# Nanobody mutations against a GIY-YIG nuclease family protein

The target is a GIY-YIG nuclease family protein from Eubacteriales.

Target sequence: MDKSRKKELQMEYKLRKPDMGVFAISCSGNGKHYVGYAQDLKGKMNGHYFKVSSGFHPNRRMLADWKEYGEQAFEMKVLEQLPYDEKEENKMDYTKELQELQLKWISKLEKAEEL

Starting nanobody, numbered sequentially along the chain: EVQLVESGGGLVQPGGSLRLSCTASGMEADSQDVGWYRQAPGNQRELAATITSDGTTKYADSVKGRFTISRDKNTVYLQMNSLKPEDTAVYYCHLSYIDSSLILRFYWGQGTQVTVSS

Predicted structure:
């Protein structure tokens, strides 16, 4: 990759912001929802899938459900996207807003808990 | 029905190069996010490189400047230069997208072995 092309790709990355929001990892076997949040939804959801399917996920209750009901009982779904704050162009940390959105969904869903 | 086929692994000496390929069938891979993950024996599977549908690339710190991910239609490549013994692993192609129902869909290849040894 030459210098000109590398610079173009870096500029495009700086201008793009990944979708952020709240997602659920849901088990159809027992109806449970494990609710998480991310500033990069696709990346974080893939990371969780990778950990749990490899048997190393830190959420022991979800790992136990995975072992009992199997991968086919699980679904990962975006619950709600959080829009970026257009008025604060330099804001890079949305943890507080995402955590508030996560708690909202945990209170809305039956059998939901923090991932 | 999506299938991913990896190729290009093998045995190489330190400092050498390999080029991995991942070809998707059953859907258009050029419109999806594709990544190369790797797993050494006894370790967790880790991300090495990704290319998103818009062409944006991302690399793990351990491979930056040595590995290059690229895409040509339904085939994604990982050019691996200046290989080190710690790069020894099974390399997996991973395709993901969020469908119109907001569900994460993903597919894994079978893996291709890369061994860096003198």
């Amino acid at each position: 990759m030459d210098k000109s092309r590398k610079k173009e790709l870096q500029m495009e990355y700086k201008l793009r912001k990944p979708d952020m929001g709240v997602f659920a990892i849901s088990c159809s076997g027992n109806g449970k929802h494990y609710v998480g949040y991310a500033q990069d939804l696709k990346g974080k959801m893939n990371g969780h899938y990778f950990k749990v399917s490899s048997g190393f996920h830190p959420n022991r209750r979800m790992l136990a459900d995975w072992k009992e009901y199997g991968e086919q009982a699980f679904e990962m779904k975006v619950l709600e996207q959080l829009p970026y704050d257009e008025k604060e162009e330099n804001k890079m940390d949305y943890t507080k807003e995402l955590q508030e959105l996560q708690l909202k969904w945990i209170s809305k869903l039956e059998k939901a808990e923090e991932l | 029905e999506v299938q991913l086929v990896e190729s290009g692994g093998g045995l190489v000496q330190p400092g050498g190069s390999l080029r991995l390929s991942c070809t998707a069938s059953g859907m258009e891979a050029d419109s999806q996010d594709v990544g190369w993950y790797r797993q050494a024996p006894g370790n967790q599977r880790e991300l090495a490189a990704t290319i998103t549908s818009d062409g944006t690339t991302k690399y793990a710190d351990s491979v930056k400047g040595r590995f290059t991910i690229s895409r040509d239609k339904n085939t994604v490549y990982l050019q691996m230069n200046s290989l080190k013994p710690e790069d020894t692993a099974v390399y997996y192609c991973h395709l993901s997208y969020i469908d119109s129902s907001l569900i994460l869909r993903f597919y894994w290849g079978q893996g291709t072995q890369v061994t860096v040894s003198s």

All structures and binding outcomes here come from computation, not experimental measurement.

## 1. D54Y and I98D

The binder's D54, in CDR2, forms a salt bridge with target R16, while I98, in CDR3, rests against target K42 and V78. This candidate ranks far lower than the start. No reliable pose emerges, so any explanation is tentative: it gives up a charge pair and puts an acid beside a greasy valine.

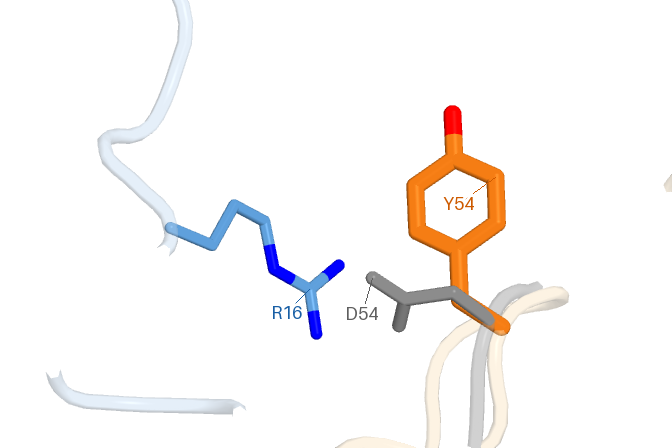
D54Y, overlaid on the earlier pose near R16, with the old side chain gray, the new one orange and target residues blue. Throughout, dashed lines are the polar contacts of just the one model drawn; only those that persist from model to model count as bonds in the text.

## 2. D54N and F106W

Binder D54 again loses its charge partner's complement, becoming a neutral amide beside target R16, and the CDR3 residue F106, which lies against target Y49, grows. The pair is predicted to stabilize the complex and becomes the current lead.

N54 only grazes R16, but W106 hydrogen-bonds to target Y49 and E71 and reaches M76. Binder S53 also gains a hydrogen bond to target K42. The indole, broader than a phenyl ring and able to donate a hydrogen bond, plausibly outweighs the lost salt bridge.

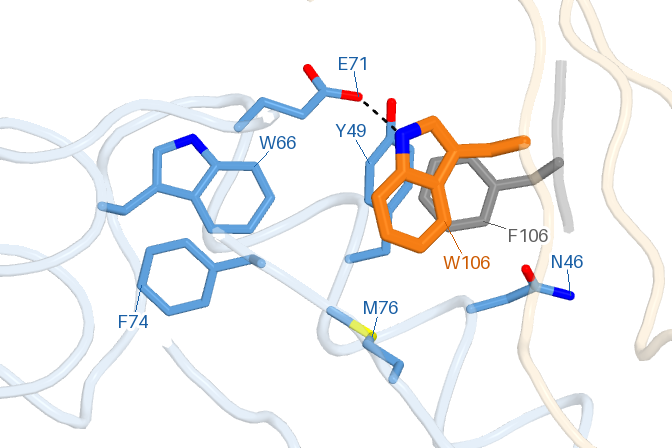
F106W among target Y49, W66, E71 and M76.

## 3. S101L and I103D

In CDR3, S101 hardly reaches target K77, and I103 lies across target E75 and K77 on a strand. The candidate ranks far below the current lead. L101 makes a backbone hydrogen bond to K77 and D103 forms a salt bridge with it, but the new acid also sits near E75. Repulsion and lost hydrophobic contact may cancel those gains.

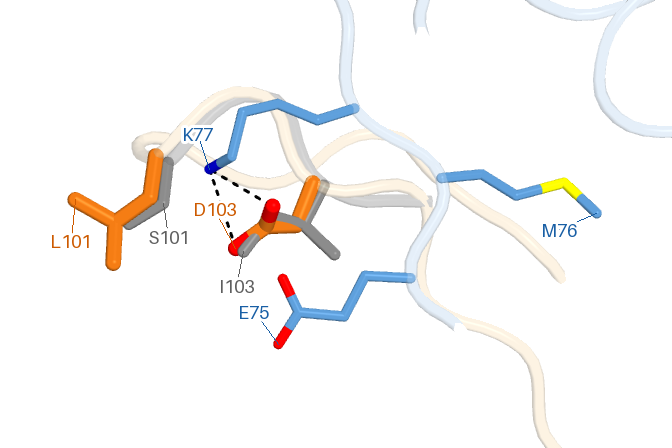
I103D and S101L beside target E75, M76 and K77.

## 4. I98R and L102G

Binder I98 touches target K42 and V78, and L102 both leans on V78 and pairs with its backbone. Predicted stability drops sharply, and the pose is uncertain. Arginine could be repelled by K42, while glycine may loosen the loop where it meets the target strand.

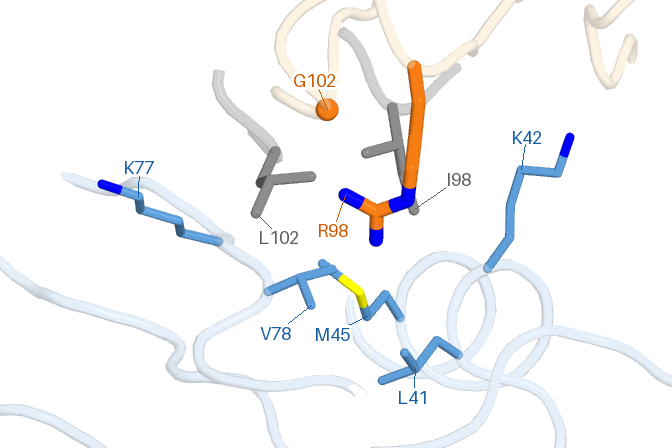
I98R and L102G, overlaid on the earlier pose near target K42, K77 and V78.

## 5. D33H and I98Y

D33, in CDR1, makes a salt bridge with target K42 and a hydrogen bond to target N46, while binder I98 spans K42 and V78. This combination ranks lower. Y98 hydrogen-bonds to the K42 backbone and contacts target M45, but H33 merely brushes N46. Losing the salt bridge is one likely cost.

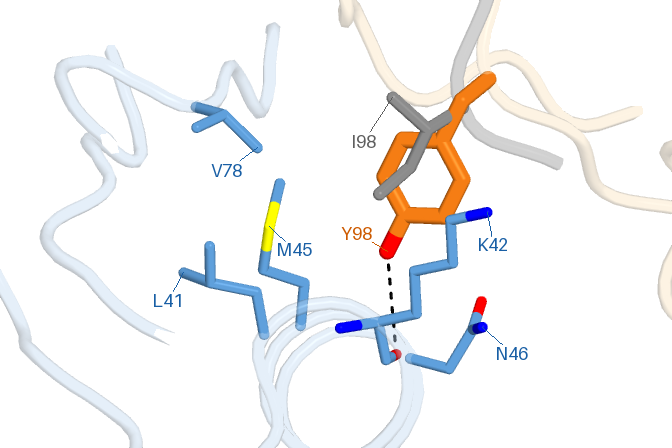
I98Y near target K42, M45 and V78.

## 6. D33S and I103Q

These mutations replace the binder's acid facing target K42 and N46, and its isoleucine over target E75 and K77. They are predicted to destabilize the complex. S33 keeps no steady contact, while Q103 hydrogen-bonds to E75 and still touches K77. The added polar bond apparently cannot repay what is lost.

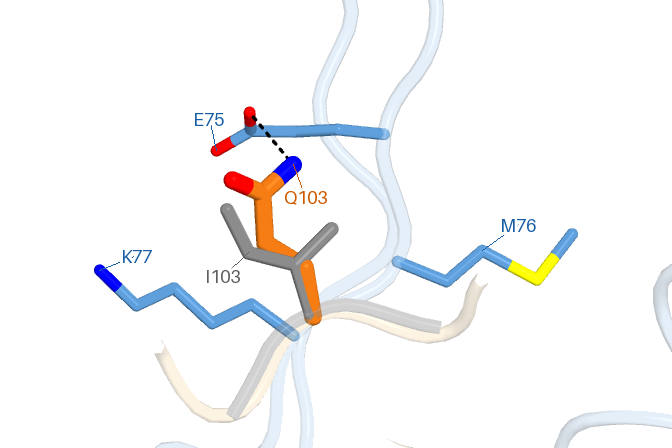
I103Q beside target E75 and K77.

## 7. S53Y and I98Y

Binder S53, in CDR2, hydrogen-bonds to target K42, which I98 also contacts along with V78. The result ranks below the current lead. Y53 scarcely meets K42, whereas Y98 bonds to the backbone of target L41 and K42 and touches M45 and V78. Either the serine's bond matters or tyrosine fits less well than its contacts suggest.

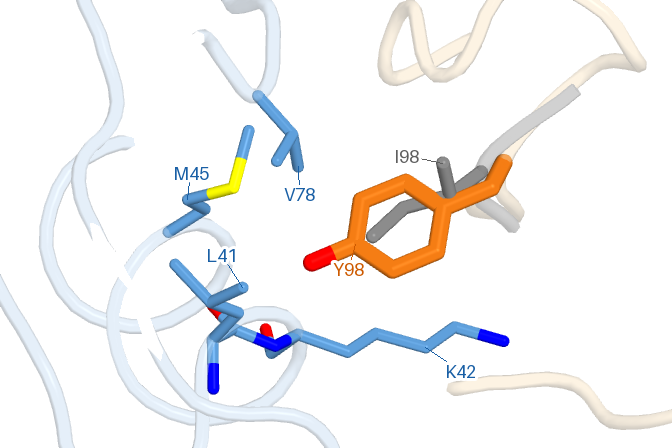
I98Y among target L41, K42, M45 and V78.

## 8. D33E and L104G

Binder D33 engages target K42 and N46. L104, in CDR3, nestles against target M45, N46 and M76 and pairs with the M76 backbone. The ranking is essentially unchanged, and the current lead stays.

E33 keeps only the N46 hydrogen bond, and G104 only the backbone pairing. Binder W106 trades target E71 for N46, which may compensate. The leucine side chain seems dispensable in this setting.

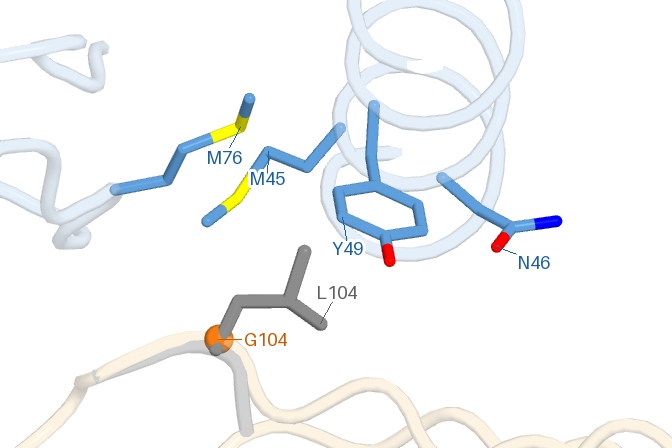
L104G near target M45, N46, Y49 and M76.

## 9. S31Q and I98Q

S31, in CDR1, makes a backbone hydrogen bond to target K42, and binder I98 sits between K42 and V78. This candidate ranks lower. Q31 has no lasting contact and Q98 only skims both target residues, suggesting that a flexible amide replaces the branched hydrocarbon poorly.

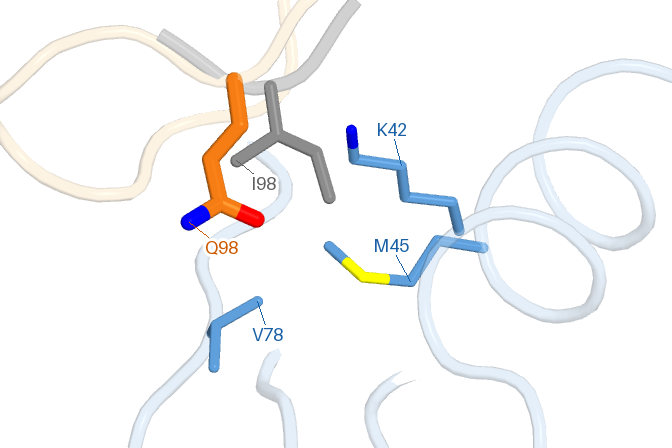
I98Q near target K42, M45 and V78.

## 10. N54S and H94L

Binder N54 lightly touches target R16, and H94, at the base of CDR3, rests on target Y49. Predicted stability is about level, so neither mutation is kept. S54 still grazes R16 and L94 loses steady contact, so neither original side chain appears essential here.

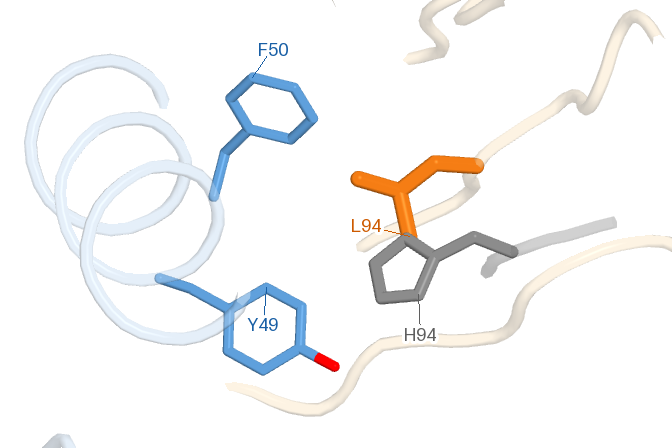
H94L beside target Y49 and F50.

## 11. I98R and L104P

Binder I98 contacts target K42 and V78, while L104 meets target M45, N46 and M76, including a backbone bond to M76. The candidate ranks far lower and has no dependable pose. Proline lacks a backbone NH and could disrupt the strand pairing that glycine preserved. However, I98R also appears in candidate 4 and might be enough alone.

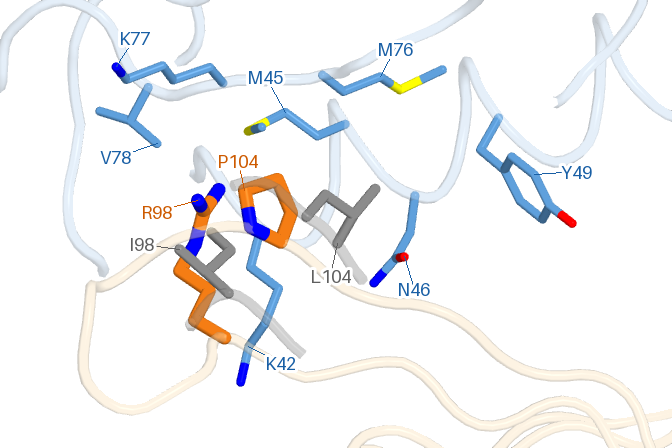
L104P and I98R, overlaid on the earlier pose near target K42, M45, M76 and V78.

## 12. S96Y and L102M

In CDR3, S96 hydrogen-bonds to target N46, and L102 holds target V78 through backbone and side chain. Together these mutations are predicted to stabilize the complex greatly, making a new current lead.

Y96 lies against target K42 and N46, and M102 preserves the V78 contacts. Binder H94 now hydrogen-bonds to N46, and framework residues R45 and W108 meet target F50. The ring probably covers the helix better than serine, although methionine's share cannot be separated.

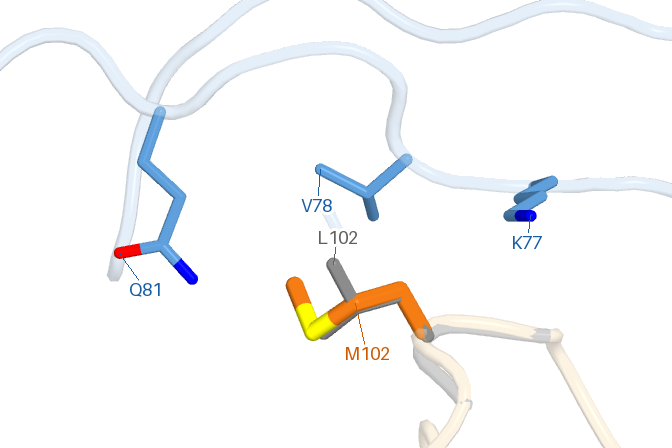
L102M beside target K77, V78 and Q81.

## 13. N54D and Y96D

Binder N54 is in slight contact with target R16, and Y96 covers target K42 and N46. With both made acidic, the design ranks far lower. D54 does not recover its salt bridge. D96 forms one with K42 and hydrogen-bonds to N46, but the binder's R45–F50 contact and H94–N46 bond disappear. Aromatic bulk seems more valuable here than charge pairing.

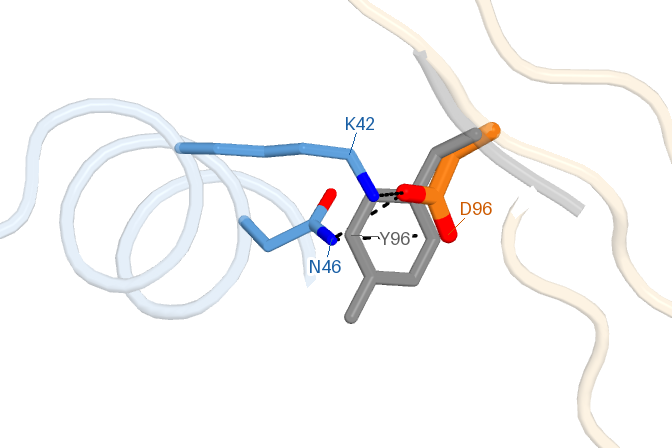
Y96D beside target K42 and N46.

## 14. Q32Y and L104F

Q32, in CDR1, has no steady target contact. Binder L104 touches target M45 and M76 and bonds to the M76 backbone. This candidate ranks higher and takes over as the current lead.

Y32 also stays out of contact, while F104 keeps the leucine's interactions and adds target N46 and Y49. Framework Y37 gains a hydrogen bond to N46, though W106 loses its bond to target E71. Fuller packing between helix and strand is the likelier benefit, but Y32 could act indirectly.

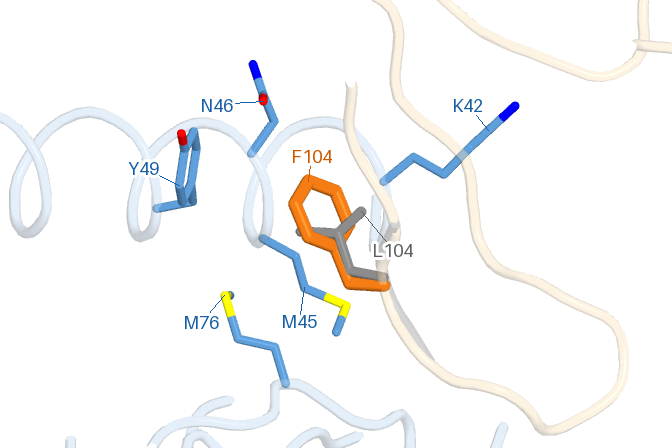
L104F among target M45, N46, Y49 and M76.

## 15. Y96S and I103W

Binder Y96 rests on target K42 and N46, and I103 on target E75 and K77. A large destabilization is predicted. S96 regains its N46 hydrogen bond and W103 touches the same residues as isoleucine, but binder Y37 loses its bond to N46 and R45 leaves target F50. As in candidate 13, removing the ring may weaken neighboring contacts.

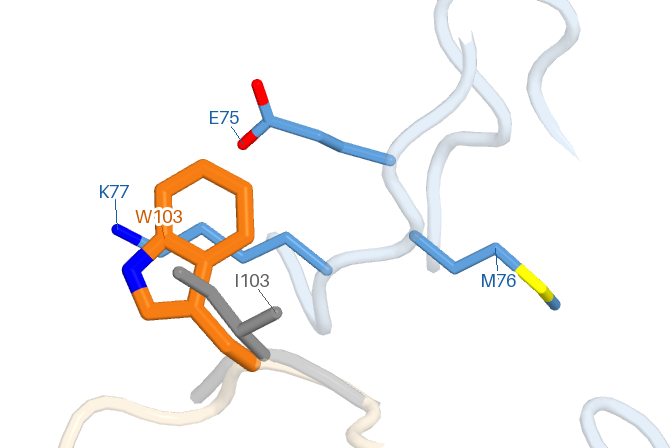
I103W beside target E75 and K77.

## 16. I98Q and I103H

These CDR3 isoleucines contact target K42 and V78, and target E75 and K77, respectively. The candidate ranks far below the current lead. Q98 makes only faint contact, H103 hydrogen-bonds to E75 and touches K77, and binder F104 loses target Y49. Polar replacements again seem to fit less well than isoleucine.

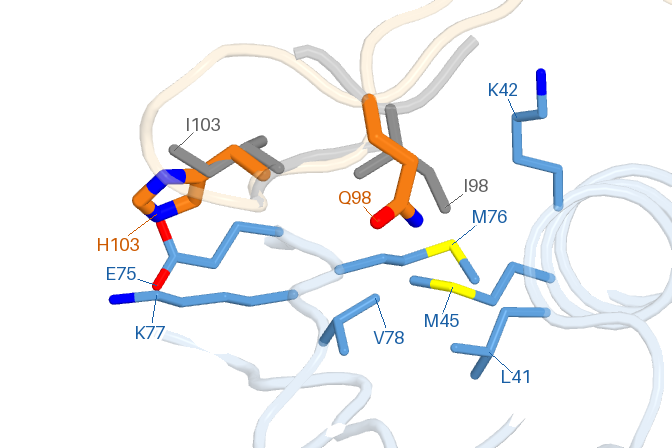
I103H and I98Q near target K42, E75, K77 and V78.

## What the predictions favor

Candidate 14 is the best overall and ranks far higher than the start, with a confidently predicted interface. It carries Q32Y, D54N, S96Y, L102M, L104F and F106W.

Final sequence: EVQLVESGGGLVQPGGSLRLSCTASGMEADSYDVGWYRQAPGNQRELAATITSNGTTKYADSVKGRFTISRDKNTVYLQMNSLKPEDTAVYYCHLYYIDSSMIFRWYWGQGTQVTVSS

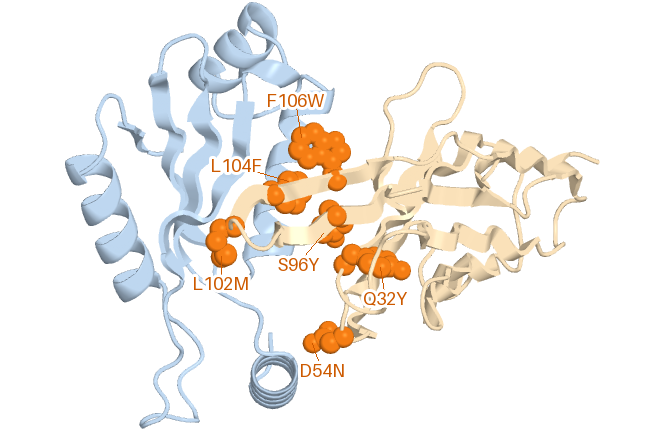
The final complex, with the target pale blue, the binder pale orange and mutated side chains as orange spheres.

The predictions favor a CDR3 that pairs with the backbone of target M76 and V78 through binder positions 104 and 102, with a hydrophobic side chain such as methionine at 102. They also favor aromatics along the target helix: Y96 over K42 and N46, F104 between M45, Y49 and M76, and W106 beside Y49 and E71. Framework Y37, R45 and W108 extend that coverage to target F50.

Isoleucine looks best at binder positions 98 and 103, since every candidate replacing either ranks lower, although always with a second mutation. An acid at 33, facing target K42 and N46, seems worth keeping, while the salt bridge from 54 to target R16 appears expendable.

The computed results argue against charges at 96, 98 or 103, even where they offer a salt bridge, and against shrinking Y96. Glycine at 102 and proline at 104 are also suspect, though both appear only alongside I98R.